The target is an anti-sigma factor from an Acidimicrobiales bacterium, or possibly one domain of it. Its site is almost entirely helical, with exposed hydrophobic side chains among many charged ones.

Target sequence: MSDTVELTLPIRADLVVLARFAAATIASRADFDVEEIEDLRLAVDELCISVADGSADGRLELRFQREEDEVRVECSFVAAPGAERQDGWATDPQSELSNRIVDALVDEHGQDHDGGRQRAWLRKRRAQRPL

Starting binder, 94 residues: MSEEEEELIELRKLIARLLRSYAESGGNPFNPREFVSLLKLLVMRKMEFYGISVDAVISSLRELYNASPDEVKEIIKELIEEIAEEERRRRRRR

A model of the two together, with the target as the first chain:
Amino acid sequence: MSDTVELTLPIRADLVVLARFAAATIASRADFDVEEIEDLRLAVDELCISVADGSADGRLELRFQREEDEVRVECSFVAAPGAERQDGWATDPQSELSNRIVDALVDEHGQDHDGGRQRAWLRKRRAQRPL
Amino acid sequence: MSEEEEELIELRKLIARLLRSYAESGGNPFNPREFVSLLKLLVMRKMEFYGISVDAVISSLRELYNASPDEVKEIIKELIEEIAEEERRRRRRR
């Protein structure tokens, strides 16, 4: 059983919150408990903000995937035509902050370039429960 | 609930969650001062992105201090002091 949701969002605080809603919905379908849903929501918010890196010129492309009890989230930055992205990825304190936050909340995460775009991703699986 | 109040709740949840993770890990990989500096960066970035006032953040952090176990209270106290000092620095530079 699987679900896929794709969002394209402007980098605006009042619209980036939609990613948190999508995260909660997908986590609920993966049968996460309340704490796991909250952890995923917090992680997705961080993913979006870290990829945006304070820039307002561009958009975020997100992909949420659920396969049974595992959720994957990817976030890519797409610059506006003619705009230049700040070098947020090269800033050590911001990279350290993002890594610390996401490490506390999810099972795996990473950063890379996909098709020349800066991308961050995460994976979280529902905790195993005793039978 | 206002947008500011919603984002304060989310920020408080995140800080509390990070404090719990830090305490459970025995402070690895950061010493307490490094962790406070990272939390300050987190708070400042969220304030700017979501438009949260410094007074609202400090008030929320004082509530968190009162609700937290002793092992993290000093971290929260230092975080409040750092945010207040950073706000004073920014006012001088204007």

The binder meets the site with helix 1, helix 2 and the loop between them. Every structure and outcome here comes from computational prediction, with nothing measured in a lab. The starting design is the first running best, and each candidate is made from, and compared with, the running best at that point.

Under L41M, the predicted affinity does not move. Binder Leu41, on helix 2, only grazes target Gln94 and Leu97. Methionine rests against Leu97 more fully, but to no evident benefit, so leucine stays.

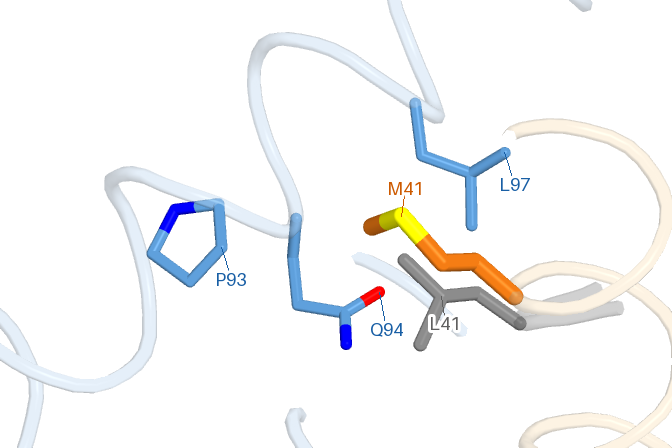
L41M near target Gln94 and Leu97, with the old side chain gray, the new one orange and target residues blue. In every panel, a dashed line is a polar contact in that particular model; the text goes by what most predictions agree on, which may be fewer bonds.

For L38F, the computed call is better. Leucine at this helix 2 position lies against target Leu97, while phenylalanine also reaches Arg100 and Ile101. The broad ring probably covers more of this largely nonpolar patch. L38F is carried forward.

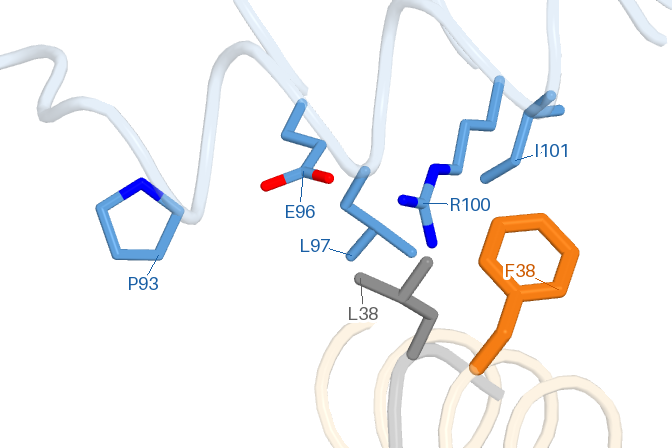
L38F with target Leu97, Arg100 and Ile101.

The R45K/F49Y variant is predicted to be a weaker binder than the running best. On helix 2, Lys45 retains arginine's links to target Glu46, Leu97 and Ser98, but gives up Ile49 and a hydrogen bond to Gln94. Tyr49 touches target Ala13 and Ile49, as phenylalanine does. Losing arginine's wider reach may be the cost, though the two replacements cannot be separated.

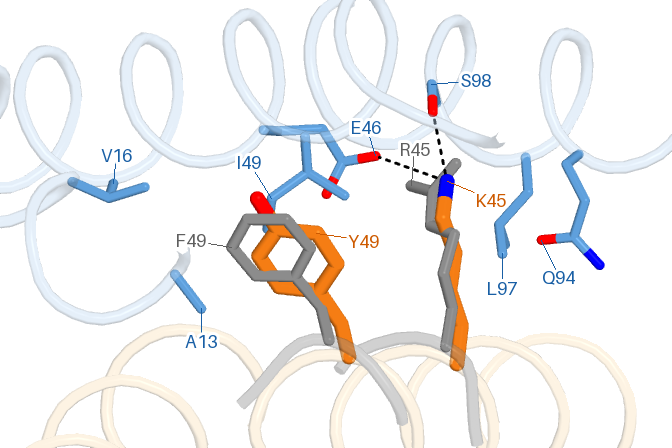
R45K/F49Y with target Ala13, Glu46, Ile49, Gln94, Leu97 and Ser98.

The R17Y variant is expected to bind far less strongly than the running best. Binder Arg17, on helix 1, forms a salt bridge with target Asp39, leans on Leu105 and hydrogen-bonds to the backbone of Ala104. With tyrosine, no reliable placement emerges, so its contacts are unknown. A neutral, rigid ring is plausibly a poor substitute for a flexible cation here.

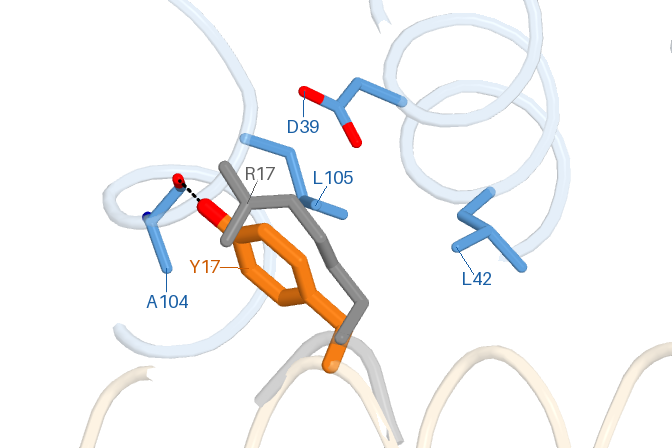
R17Y with target Asp39, Ala104 and Leu105.

Under L14M, the modelled affinity drops sharply. Leucine and methionine at this helix 1 position both touch target Leu42 and Ile101, and elsewhere binder Glu10 slips off target Arg20. That hardly explains so large a fall, although leucine's branched shape may simply fit better.

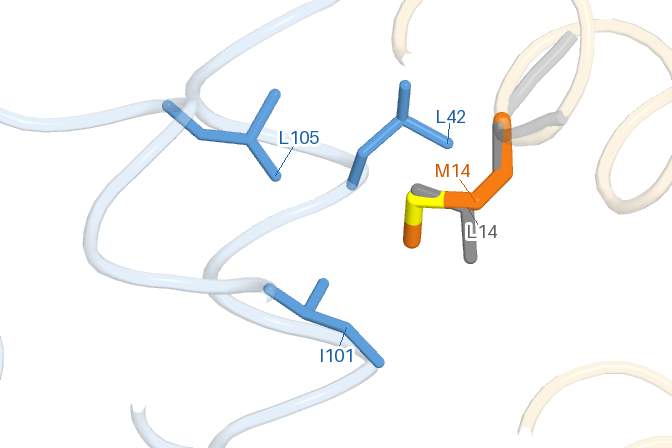
L14M with target Leu42, Ile101 and Leu105.

F38W draws a predicted call of worse. Tryptophan holds on to target Leu97 and Arg100 but misses Ile101, and binder Arg17 loses its hydrogen bond to the target backbone. The larger ring seems to overshoot the size that suits this patch, so Phe38 remains.

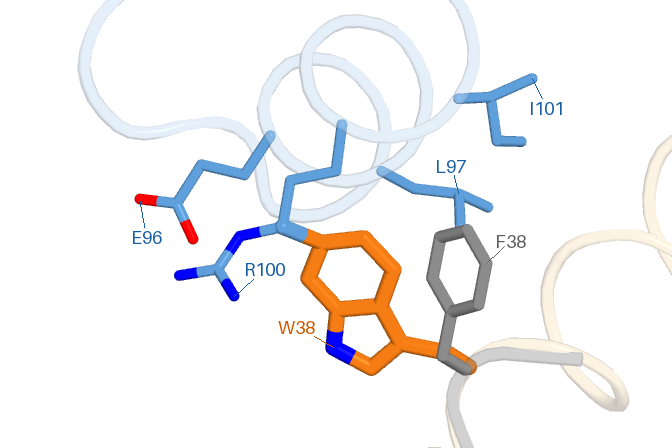
F38W with target Leu97, Arg100 and Ile101.

The Y50F variant is, in predicted binding, about level with the running best. Removing the hydroxyl from this helix 2 residue deletes hydrogen bonds to target Arg20 and Asp45, while the ring still meets Ala13 and Ile49. Those bonds may only just repay the cost of shedding water. Tyrosine is retained.

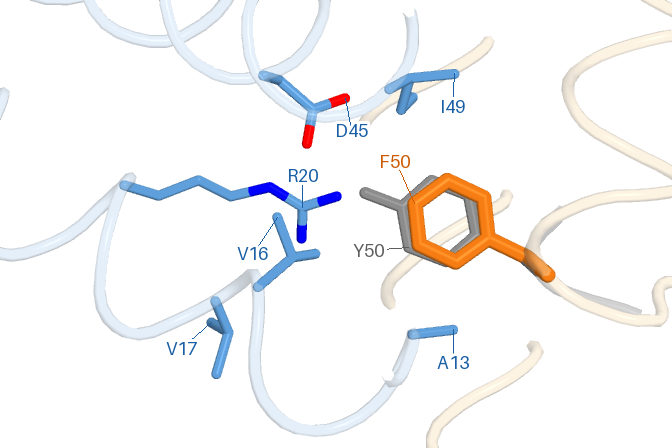
Y50F with target Ala13, Arg20, Asp45 and Ile49.

With E10Y/R17K, the binder is expected to hold the target less strongly than the running best. On helix 1, Tyr10 trades glutamate's salt bridge with target Arg41 for nonpolar contact and a hydrogen bond. Lys17 pairs with target Glu35 and Asp39 but lacks arginine's bond to the Ala104 backbone. Either loss could contribute.

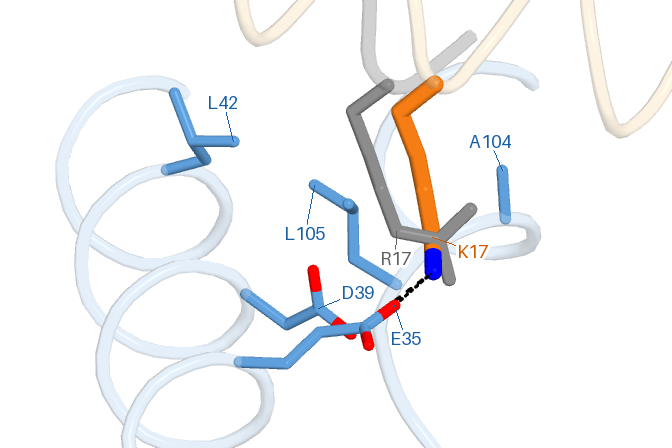
R17K, one replacement of the pair, with target Glu35, Asp39, Ala104 and Leu105.

Under K46T, the computed affinity hardly shifts. Binder Lys46, on helix 2, bridges to target Asp45 and Glu46 and touches Ile49, whereas the short threonine makes no lasting contact. Apparently these salt bridges add little net stability, as is common when water competes for the charges. The running best is unchanged.

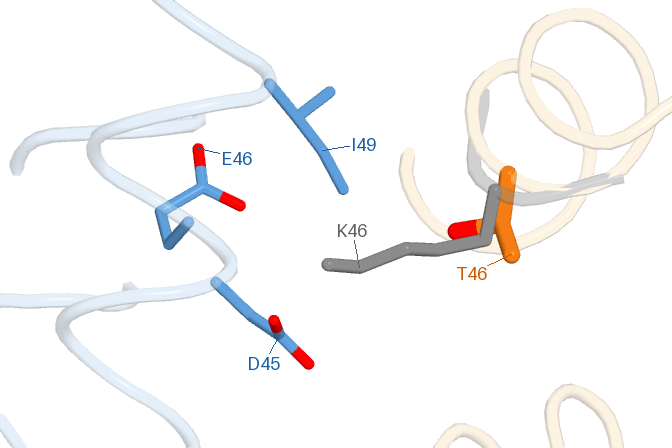
K46T with target Asp45, Glu46 and Ile49.

For E3F, the prediction comes out better. Near the start of helix 1, glutamate merely brushes target Asp14, another acid. Phenylalanine settles against target Ala13, Asp14 and Val17, and binder Tyr50 now reaches Val17 too. The likely gain is newly covered hydrophobic surface, perhaps helped by removing a like charge. E3F joins L38F in the running best.

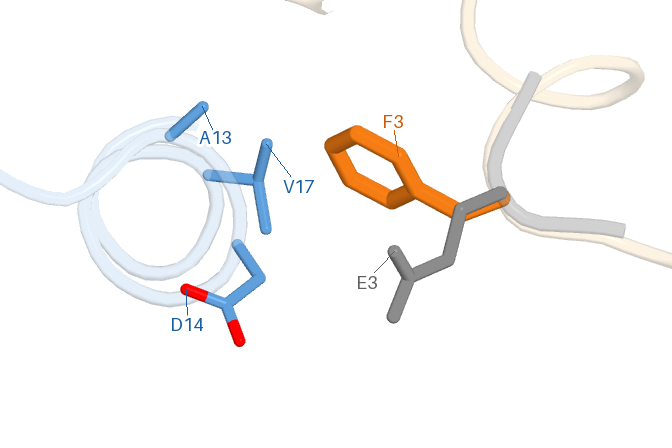
E3F with target Ala13, Asp14 and Val17.

The E7D/F38K variant is modelled as a far weaker binder than the running best. Asp7, on helix 1, preserves glutamate's salt bridge with target Arg20. Lys38 finds target Glu96 and still touches Leu97, but abandons Arg100 and Ile101, and binder Phe3 loses much of its hold. Putting a charge on the nonpolar patch is the natural suspect, though neither replacement is tested alone.

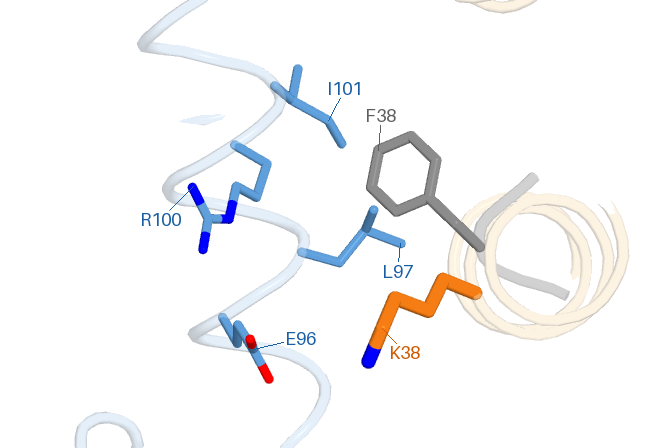
F38K, one replacement of the pair, with target Glu96, Leu97, Arg100 and Ile101.

The F49S variant is predicted to bind less strongly than the running best. The phenylalanine ring on helix 2 covers target Ala13 and Ile49, while serine makes no sustained contact. Binder Phe3 and Tyr50 also come away from target Val17, suggesting that these aromatic residues support one another.

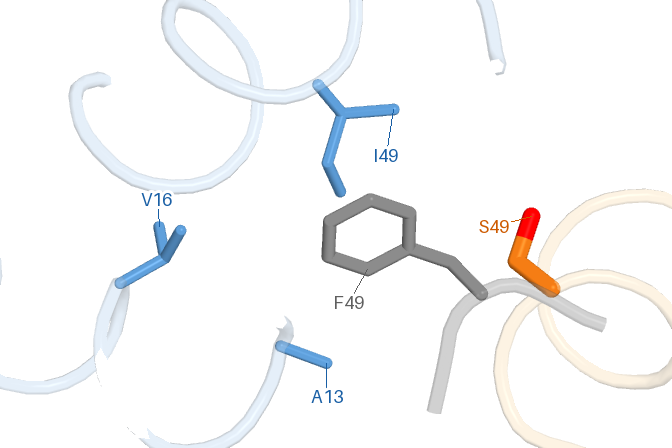
F49S with target Ala13, Val16 and Ile49.

Under L41Q, the expected affinity stays about where it is. Glutamine lies against target Leu97, just as leucine does in the running best. With methionine also tolerated earlier, binder position 41 looks undemanding, and it stays leucine.

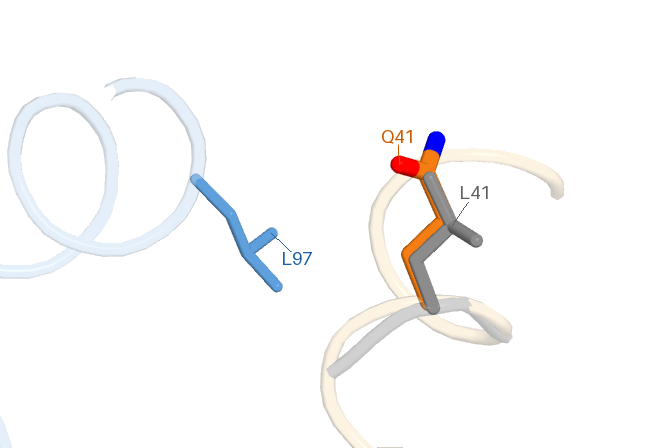
L41Q beside target Leu97.

The modelled verdict on L14Q is worse. Glutamine keeps target Leu42 but loses Ile101, and binder Arg17 leaves Ala104 and Leu105 while picking up Glu35. A polar amide probably suits these hydrophobic surroundings poorly. Since nonpolar methionine also fares badly, shape appears to matter as well as polarity.

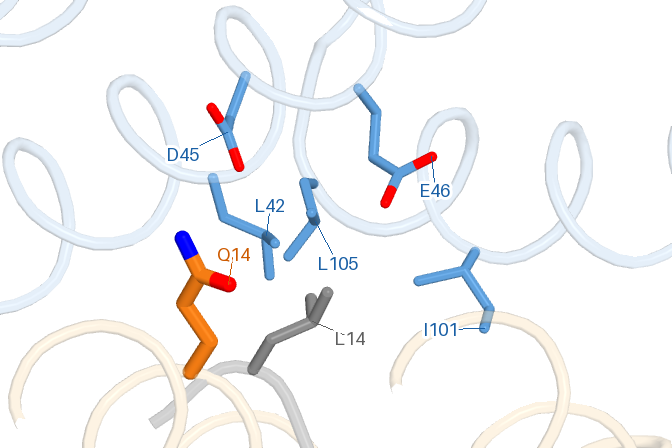
L14Q with target Leu42, Ile101 and Leu105.

The R17K/L18M variant is predicted to bind much like the running best. Lys17 again pairs with target Glu35 and Asp39 and forgoes the backbone hydrogen bond. Next door on helix 1, methionine makes full contact with target Ile101, Ala104 and Leu105, where leucine only skims the first two. Lysine may be adequate by itself, or methionine may offset a loss. Neither is adopted.

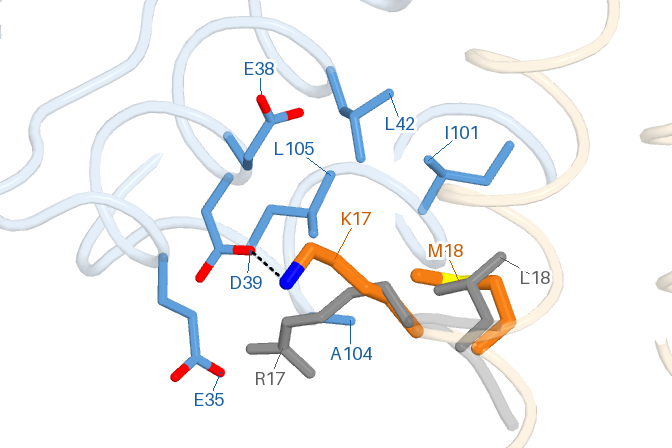
R17K/L18M with target Glu35, Asp39, Ile101, Ala104 and Leu105.

With F30Y, the binder is computed to bind about as strongly as the running best. Either ring at this loop position rests against target Arg100. The added hydroxyl finds no partner on the target, which would explain the indifference, and Phe30 stays.

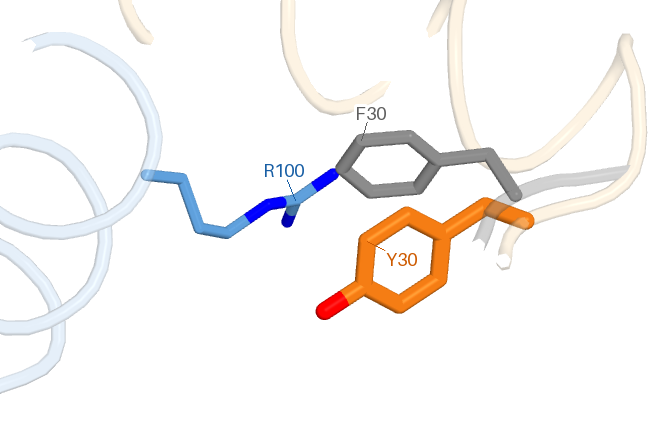
F30Y beside target Arg100.

Under E7Q, the predicted affinity is essentially unchanged. The salt bridge from binder position 7 to target Arg20 becomes a hydrogen bond, so a neutral polar partner seems sufficient. The running best keeps glutamate.

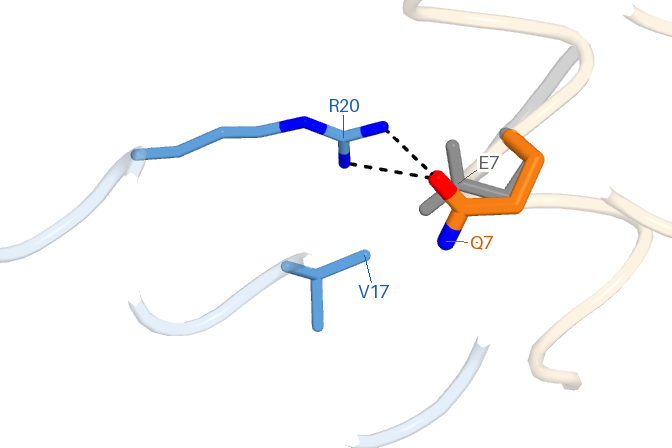
E7Q with target Val17 and Arg20.

For E7Q/L42A, the computed call is better. Gln7 again hydrogen-bonds to target Arg20. On helix 2, binder Leu42 presses against target Ile101, whereas alanine only grazes Leu97 and Ile101. Elsewhere, binder Arg17 gains contact with target Leu42, and binder Leu14 loses Ile101.

Because E7Q alone makes no difference, the gain points to L42A, by itself or in concert with Gln7. The contacts do not explain it well, though a smaller side chain might let the helices seat more comfortably. Both replacements are kept.

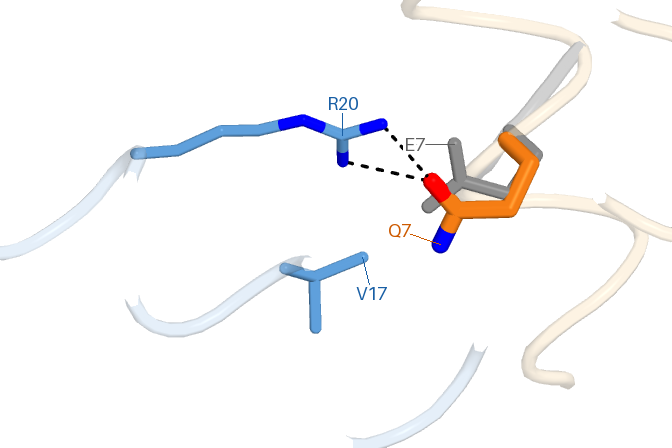
E7Q, one replacement of the pair, with target Val17 and Arg20.

The overall best is therefore E3F/E7Q/L38F/L42A. It has a confidently modelled interface and is predicted to bind far better than the starting design.

Final binder: MSFEEEQLIELRKLIARLLRSYAESGGNPFNPREFVSFLKLAVMRKMEFYGISVDAVISSLRELYNASPDEVKEIIKELIEEIAEEERRRRRRR

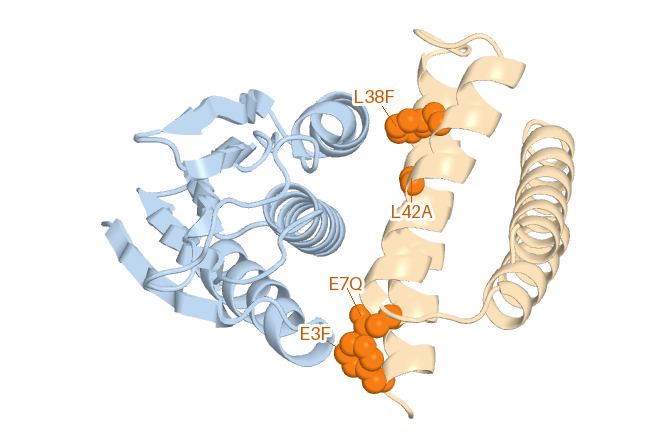
The whole final complex, with the target pale blue, the binder pale orange and side chains that differ from the start as orange spheres.

For this target, the predictions favor well-fitted hydrophobic side chains at a few positions. Binder Phe3 and Phe49, with the ring of Tyr50, cover the patch formed by target Ala13, Val16, Val17 and Ile49. Binder Phe38 spans target Leu97, Arg100 and Ile101, and binder Leu14 sits against target Leu42. At binder position 42, small alanine is preferred, at least alongside Gln7.

Among the charged contacts, the predictions support a long, positive side chain at binder position 17, facing target Asp39. Binder Arg45, opposite target Glu46, and binder Glu10, opposite target Arg41, are prudent to keep, although each is changed only as part of a pair. There is more latitude at binder positions 7, 30, 41 and 46, and the hydroxyl at 50 appears optional.

The modelled results argue against tyrosine at binder position 17, methionine or glutamine at 14, serine at 49, and tryptophan or probably lysine at 38. A bigger side chain or an extra salt bridge is no guarantee of better predicted binding here.